# Designing a nanobody against a RelE/StbE family toxin

The site on this RelE/StbE family addiction module toxin, from Pseudomonadota, mixes aliphatic and aromatic side chains with charges of both signs. A binder has to cover the hydrophobic surface while leaving those charges either solvated or suitably paired. The structures and binding effects described here may be plausible, but all are computed and none is measured.

Target sequence: MKRLQWDDRALADLEDIATYLAADSPNAARRVVGDIRAVALLLETSPLFGRKTSKPLVRKLVLFRRPYILTYAVEGDEVRILSVIHQRRNRH

Starting nanobody sequence: DVQLVESGGGLVQPGGSLRLSCAASESTISPNIMAWYRQGPGEQRELVAVIDSGGSPDYADSVKGRFTISRDNAKNMVYLLMSNLRPEDTAVYYCNRNPKAPWGQGTQVTVSS

Co-folded model of the target and the binder:
């Protein structure tokens, strides 16, 4: 089992997502943020679930049908969440 | 606080299908994500499929295209439809809402050639 850590950038990303969604729907914001946190927790026991990237040790997980990409690194006994980014709507 | 009971496992030939069920006994599985895991003989438990609170799924590469996870929040049920089963799918299958929550007994799936 790996230890889950969140970079400051990723925490800020999550706060931005929550604020953006809550403007229209507090319930949707809570659900989306909750799902993102819950998926990240799965990586402690399943760190290879996300897809490889061109950077060694760095993986990404496209969060279901939602337009979010969770980028993380697996190194030693740690899973470090690097960012949570929103894909642009016009491509998705 | 939540007791999860897996069922629907059995013995099946290669190429066959099974549908696993996960019943929550007390509380609604909403708004949680839910996941299926499996553990083969002598192996570590691995994440197979996940479904978010809104019903959107994702899968491990090893089962993509063959397995379908779904949920029925009104019935507190999560399902795993397994198609085109292979001997390497032989395992005890578990459902859980997160890997730190207590595990159920699981349900055995055996794909025999």
């Amino acid at each position: 089992m790996k230890r889950l850590q969140w970079d400051d950038r990723a925490l800020a990303d999550l706060e931005d997502i929550a604020t953006y969604l809550a403007a229209d729907s507090p319930n949707a914001a809570r659900r989306v943020v909750g799902d993102i946190r819950a998926v990240a927790l799965l990586l402690e026991t399943s760190p290879l679930f996300g897809r490889k990237t061109s950077k060694p040790l760095v993986r990404k997980l496209v969060l279901f049908r939602r337009p979010y990409i969770l980028t993380y690194a697996v190194e030693g006994d740690e899973v470090r969440i690097l960012s949570v980014i929103h894909q642009r709507r016009n491509r998705h | 606080d939540v007791q999860l009971v897996e069922s629907g496992g059995g013995l099946v030939q290669p190429g066959g299908s099974l549908r696993l069920s996960c019943a929550a006994s007390e509380s609604t599985i909403s708004p949680n994500i839910m996941a299926w895991y499996r553990q083969g003989p002598g192996e570590q438990r691995e994440l197979v499929a996940v479904i978010d609170s809104g019903g959107s799924p994702d899968y491990a590469d090893s089962v993509k295209g063959r397995f379908t996870i779904s949920r029925d929040n009104a019935k507190n049920m999560v399902y795993l439809l397994m198609s085109n089963l292979r001997p390497e799918d032989t395992a005890v299958y578990y459902c859980n809402r997160n890997p730190k929550a207590p595990w159920g007994q699981g349900t055995q799936v055996t794909v025999s050639s």

Numbering runs sequentially along each chain and follows no antibody scheme. At the start, the binder's Ile33 in CDR1 lies against a target helix at Asp35, Ala38, Val39 and Leu42. CDR2 and the framework gather around target Phe49, with CDR2 also reaching Asp35 and Phe64, while CDR3 meets the helix near Glu44 and Thr45. Each trial edits the working design, meaning the best nanobody so far.

Trial 1. D58W is predicted to leave binding about the same. In CDR2, Asp58 rests against target Phe49, and tryptophan keeps that contact while adding Leu61 and Val62. The wider contact brings no evident benefit, and the edit is dropped.

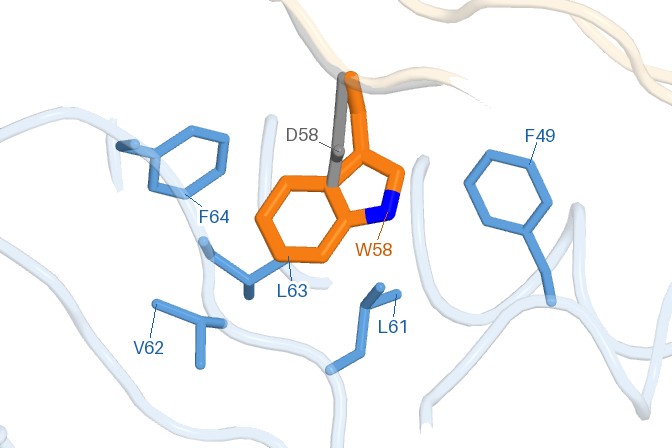
D58W beside target Phe49 and Leu61 to Phe64, with the old side chain in gray, the new one in orange and target residues in blue. Dashes in these pictures mark polar contacts in a single prediction; only those that persist from model to model count as bonds in the text.

Trial 2. G54D is computed to be unfavorable. Gly54 in CDR2 only grazes target Arg31, whereas aspartate forms salt bridges with Arg31 and Arg66, and binder Ser56 gains contact with target Arg65. These gains do not explain the result, though desolvation or lost backbone freedom may outweigh them. Glycine stays.

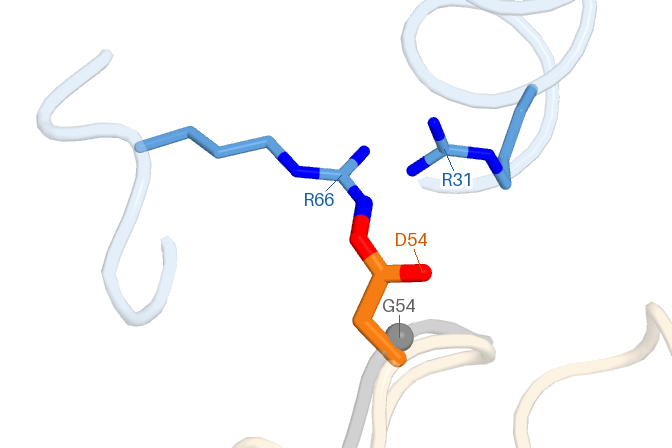
G54D with target Arg31 and Arg66.

Trial 3. P99I/K100Y is predicted to diminish binding greatly. Before these CDR3 edits, Pro99 sits against target Leu42 and Thr45, and Lys100 forms a salt bridge with target Glu44. Afterward the binder cannot be placed reliably. This trial alone cannot divide the blame, and neither edit is kept.

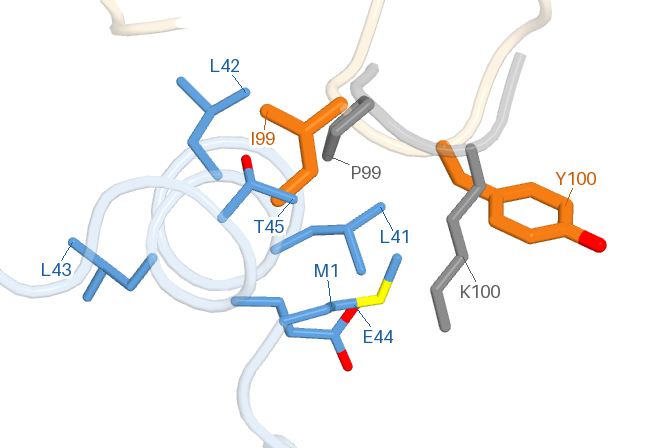
P99I/K100Y laid onto the earlier pose, near target Met1 and Leu41 to Thr45.

Trial 4. P99S is computed to be roughly neutral. Serine exchanges proline's packing against target Leu42 and Thr45 for a hydrogen bond to Thr45, apparently an even trade. The working design retains proline.

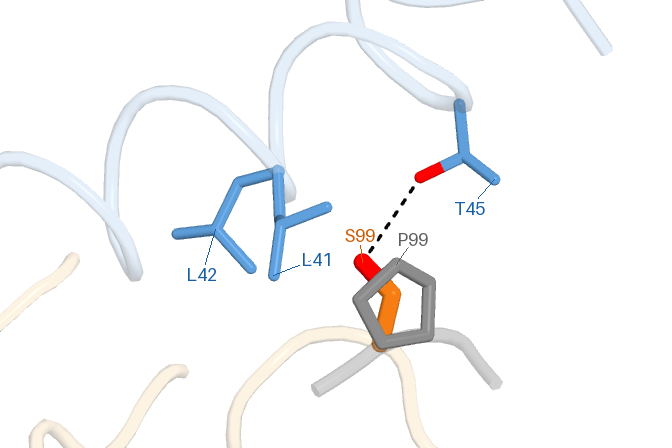
P99S with target Leu41, Leu42 and Thr45.

Trial 5. S53T is predicted to boost binding. Ser53 in CDR2 touches target Arg31 and hydrogen bonds to Asp35. Threonine concentrates on Asp35, packing against it and hydrogen bonding through both side chain and backbone. Its added methyl group may steady the loop in a geometry that suits this carboxylate. S53T enters the working design.

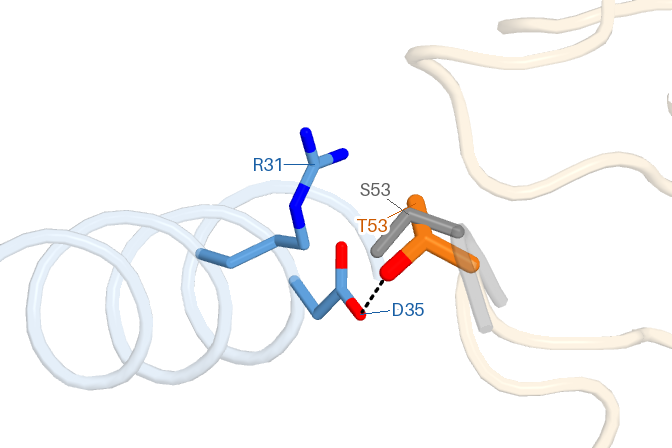
S53T with target Arg31 and Asp35.

Trial 6. P99Y is computed to be strongly unfavorable. Proline touches target Thr45 in the working design, but the tyrosine variant has no dependable bound arrangement. Since serine is tolerated here, bulk is a likelier problem than loss of the proline ring. The edit is discarded.

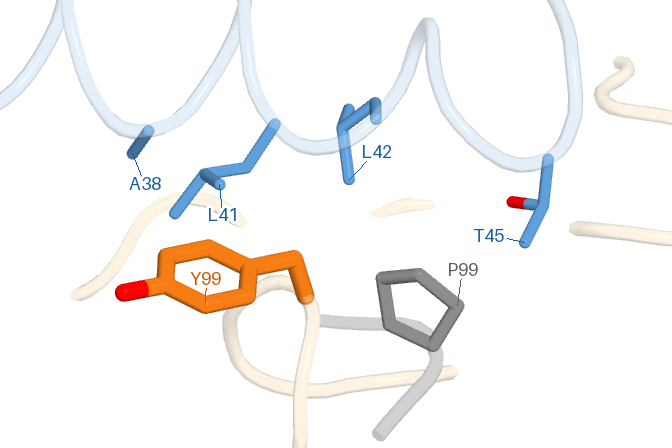
P99Y laid onto the earlier pose, beside target Ala38, Leu41, Leu42 and Thr45.

Trial 7. With P99F, binding is predicted to diminish sharply. Proline's contact with target Thr45 again gives way to an uncertain placement of the binder. Phenylalanine lacks tyrosine's hydroxyl, which suggests that the large ring is itself hard to accommodate. Proline stays.

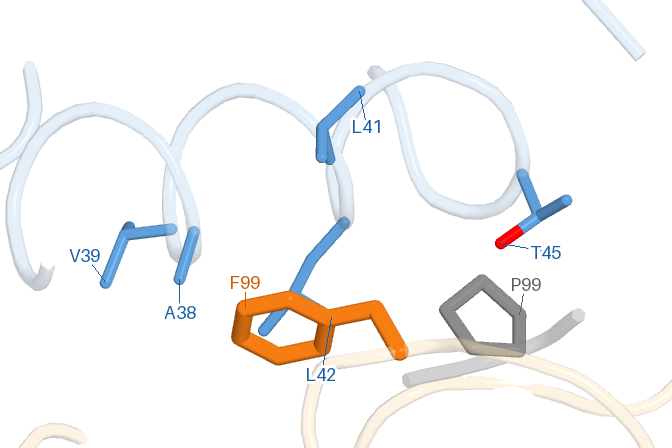
P99F laid onto the earlier pose, beside target Ala38, Val39, Leu41, Leu42 and Thr45.

Trial 8. P99I is computed to be highly unfavorable. No trustworthy pose remains to show what replaces the contact with target Thr45. Even a branched aliphatic side chain seems too bulky here, and this edit could account for trial 3 without any contribution from K100Y. It is not kept.

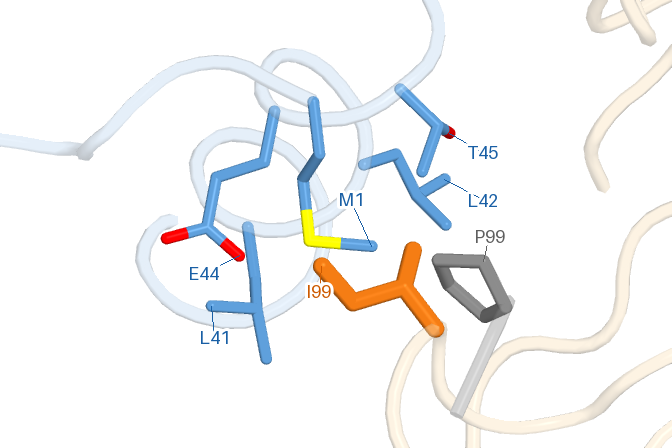
P99I with target Met1, Leu41, Leu42, Glu44 and Thr45.

Trial 9. K100D is predicted to diminish binding. Reversing the charge removes the salt bridge to target Glu44, and the binder adopts a different pose. There Asp100 lies against target Val39 and Phe64 and hydrogen bonds to the backbone of Phe64 and Arg65. These new contacts apparently do not compensate for the lost arrangement, so lysine stays.

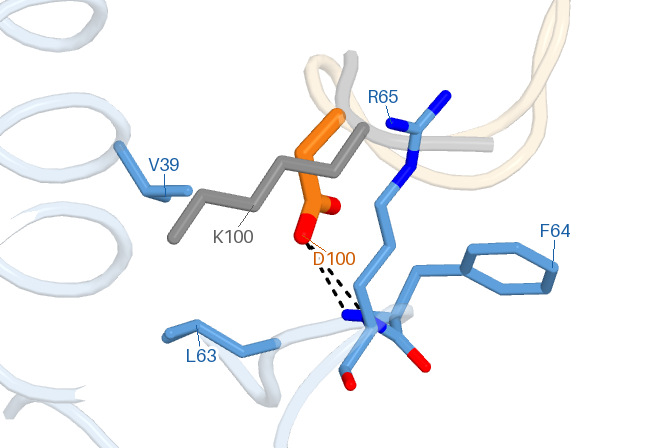
K100D with target Val39, Leu63, Phe64 and Arg65, the old binder laid onto the new pose.

Trial 10. D58L is predicted to boost binding greatly. In the working design, Asp58 only brushes target Phe49, Leu61 and Val62, while leucine settles against Val39, Phe49 and Leu63. It probably fills this hydrophobic patch and avoids the cost of holding a carboxylate beside it. Tryptophan, neutral on the starting design, engages neither Val39 nor Leu63, so shape seems to matter as well as hydrophobicity. D58L is carried forward with S53T.

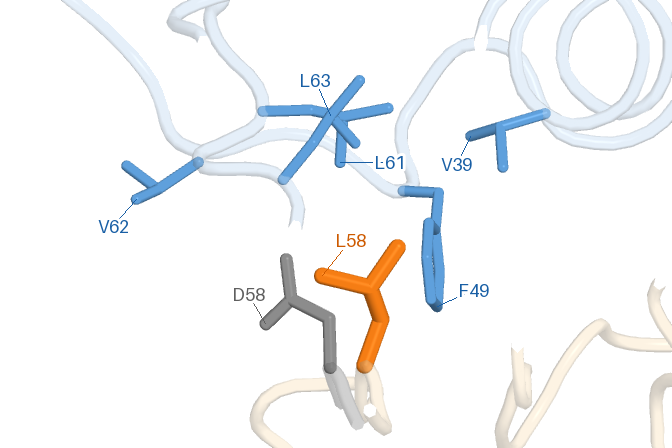
D58L with target Val39, Phe49, Leu61, Val62 and Leu63.

Trial 11. For P57Y, the computed effect is unfavorable. Pro57 in CDR2 makes only glancing contact with target Arg65, whereas tyrosine lies against Phe64. The added aromatic contact does not explain the loss, but proline may help hold the neighboring binder residues in place. It is retained.

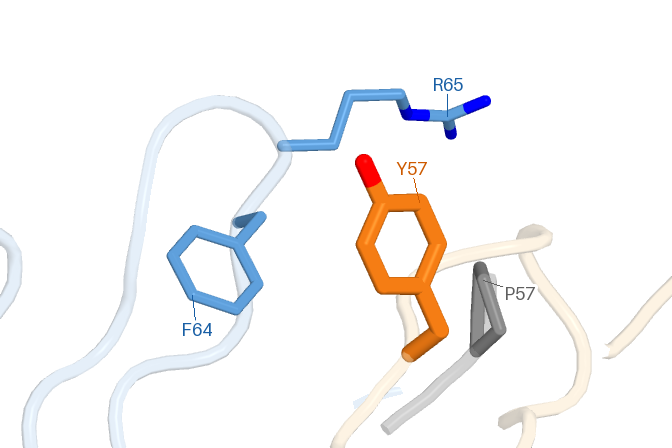
P57Y with target Phe64 and Arg65.

Trial 12. I33L/G54K is predicted to diminish binding. Ile33 spans target Asp35, Ala38, Val39 and Leu42, but leucine keeps only Ala38. Where Gly54 skims target Asp35, lysine presses against Arg31 and brings two positive charges together. Poorer packing, repulsion or both could be responsible, and neither edit is kept.

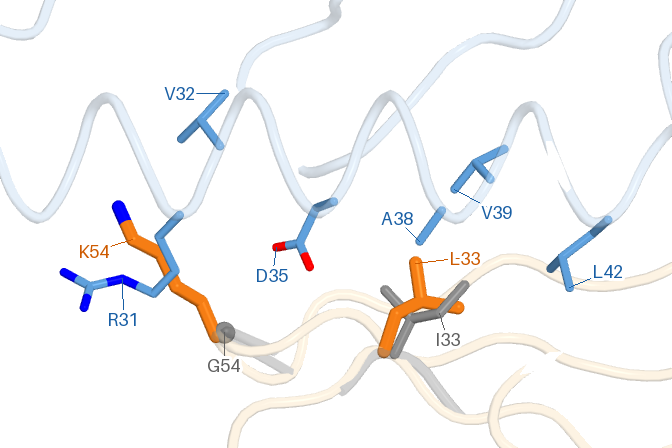
I33L/G54K with target residues including Arg31, Asp35, Ala38, Val39 and Leu42.

Trial 13. I33W is computed to be strongly unfavorable. Tryptophan hydrogen bonds to target Asp35 and still touches Asp35, Ala38 and Val39, but gives up Leu42. Meanwhile, binder Thr53 loses its hydrogen bonds to Asp35, and binder Asp52 loses its packing there. The large indole appears to make its own bond at CDR2's expense. Isoleucine stays.

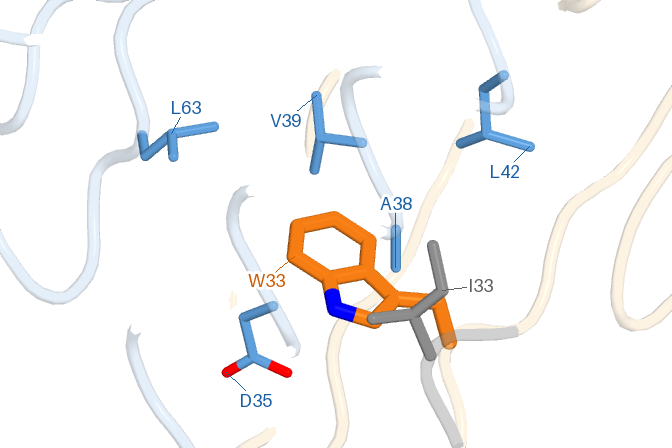
I33W with target Asp35, Ala38, Val39, Leu42 and Leu63.

Trial 14. D52T/P99S is computed to be favorable. Threonine preserves the packing of Asp52 against target Asp35 and Phe64 while removing a negative charge next to Asp35. Ser99 keeps proline's contact with target Thr45 and adds a hydrogen bond. The neutral result for P99S in trial 4 hints that charge relief matters more, but the background differs and D52T is not tested alone. Both edits join the working design.

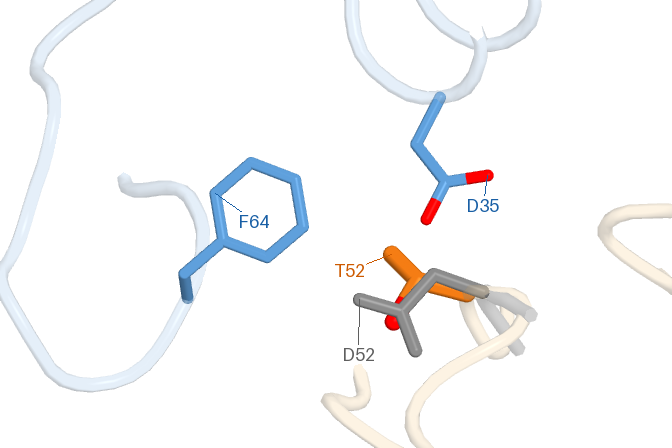
D52T with target Asp35 and Phe64.

Trial 15. T52K is predicted to diminish binding severely. Lysine replaces threonine's packing against target Asp35 and Phe64 with a salt bridge to Asp35. Binder Leu47 gains a backbone hydrogen bond to target Ser46, but binder Ile33 loses contact with Asp35, Val39 and Leu42. The long side chain probably disturbs the fit along the helix by more than the charge pair repays. Threonine stays.

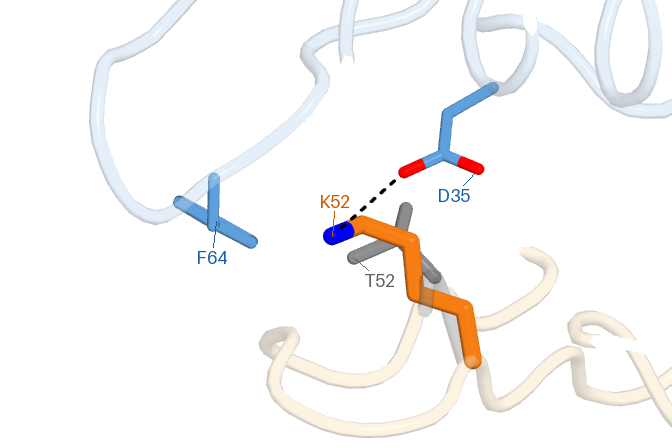
T52K with target Asp35 and Phe64.

Trial 16. I33F/K100S is computed to be highly unfavorable. Phe33 keeps target Ala38 and Leu42 but loses Asp35 and Val39. Ser100 forfeits the salt bridge to target Glu44 and finds no lasting partner, while binder Thr53 loses its hydrogen bonds and packing with Asp35. That last loss resembles the effect of I33W, but the two edits cannot be separated here. Both are dropped.

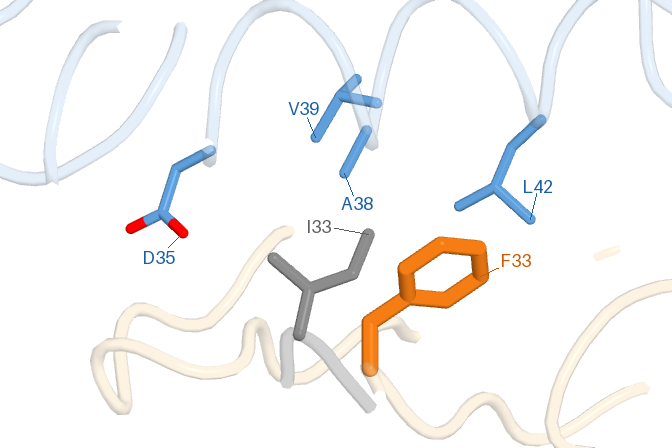
I33F with target Asp35, Ala38, Val39 and Leu42.

The best design overall comes from trial 14 and carries D52T/S53T/D58L/P99S. Together these edits are predicted to boost binding greatly over the start, and the interface is modelled with confidence.

Final nanobody sequence: DVQLVESGGGLVQPGGSLRLSCAASESTISPNIMAWYRQGPGEQRELVAVITTGGSPLYADSVKGRFTISRDNAKNMVYLLMSNLRPEDTAVYYCNRNSKAPWGQGTQVTVSS

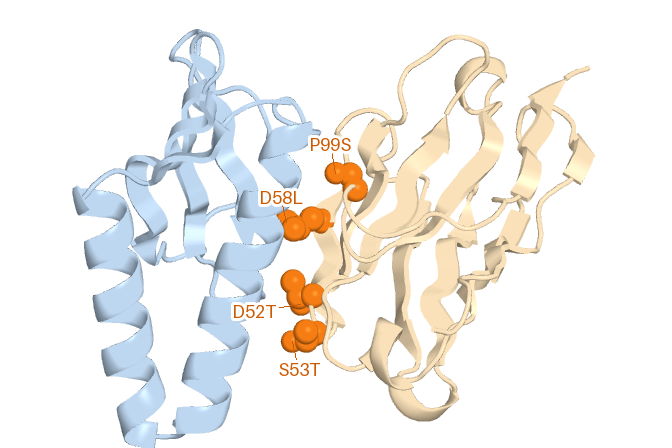
The final complex, with the target in pale blue, the binder in pale orange and the side chains of D52T/S53T/D58L/P99S as orange spheres.

The predictions favor a binder that covers this target's hydrophobic surface with closely fitting aliphatic side chains: leucine at 58 against target Val39, Phe49 and Leu63, and isoleucine at 33 along the helix. Binder Leu47, Val50 and Ala60 also cover Phe49, although no trial tests them. Around target Asp35, the preference is for compact, uncharged polar residues, with threonine packing at 52 and hydrogen bonding at 53. In CDR3, the predictions favor serine or proline at 99 beside target Thr45, and lysine at 100 opposite target Glu44.

They disfavor aromatics at 33, bulky side chains at 99, lysine at 52 and aspartate at 100, and give no reason to replace binder Gly54 or Pro57. A new salt bridge or hydrogen bond is not enough to improve predicted binding here, particularly when it costs the packing of Ile33 or the hold of Thr53 on target Asp35.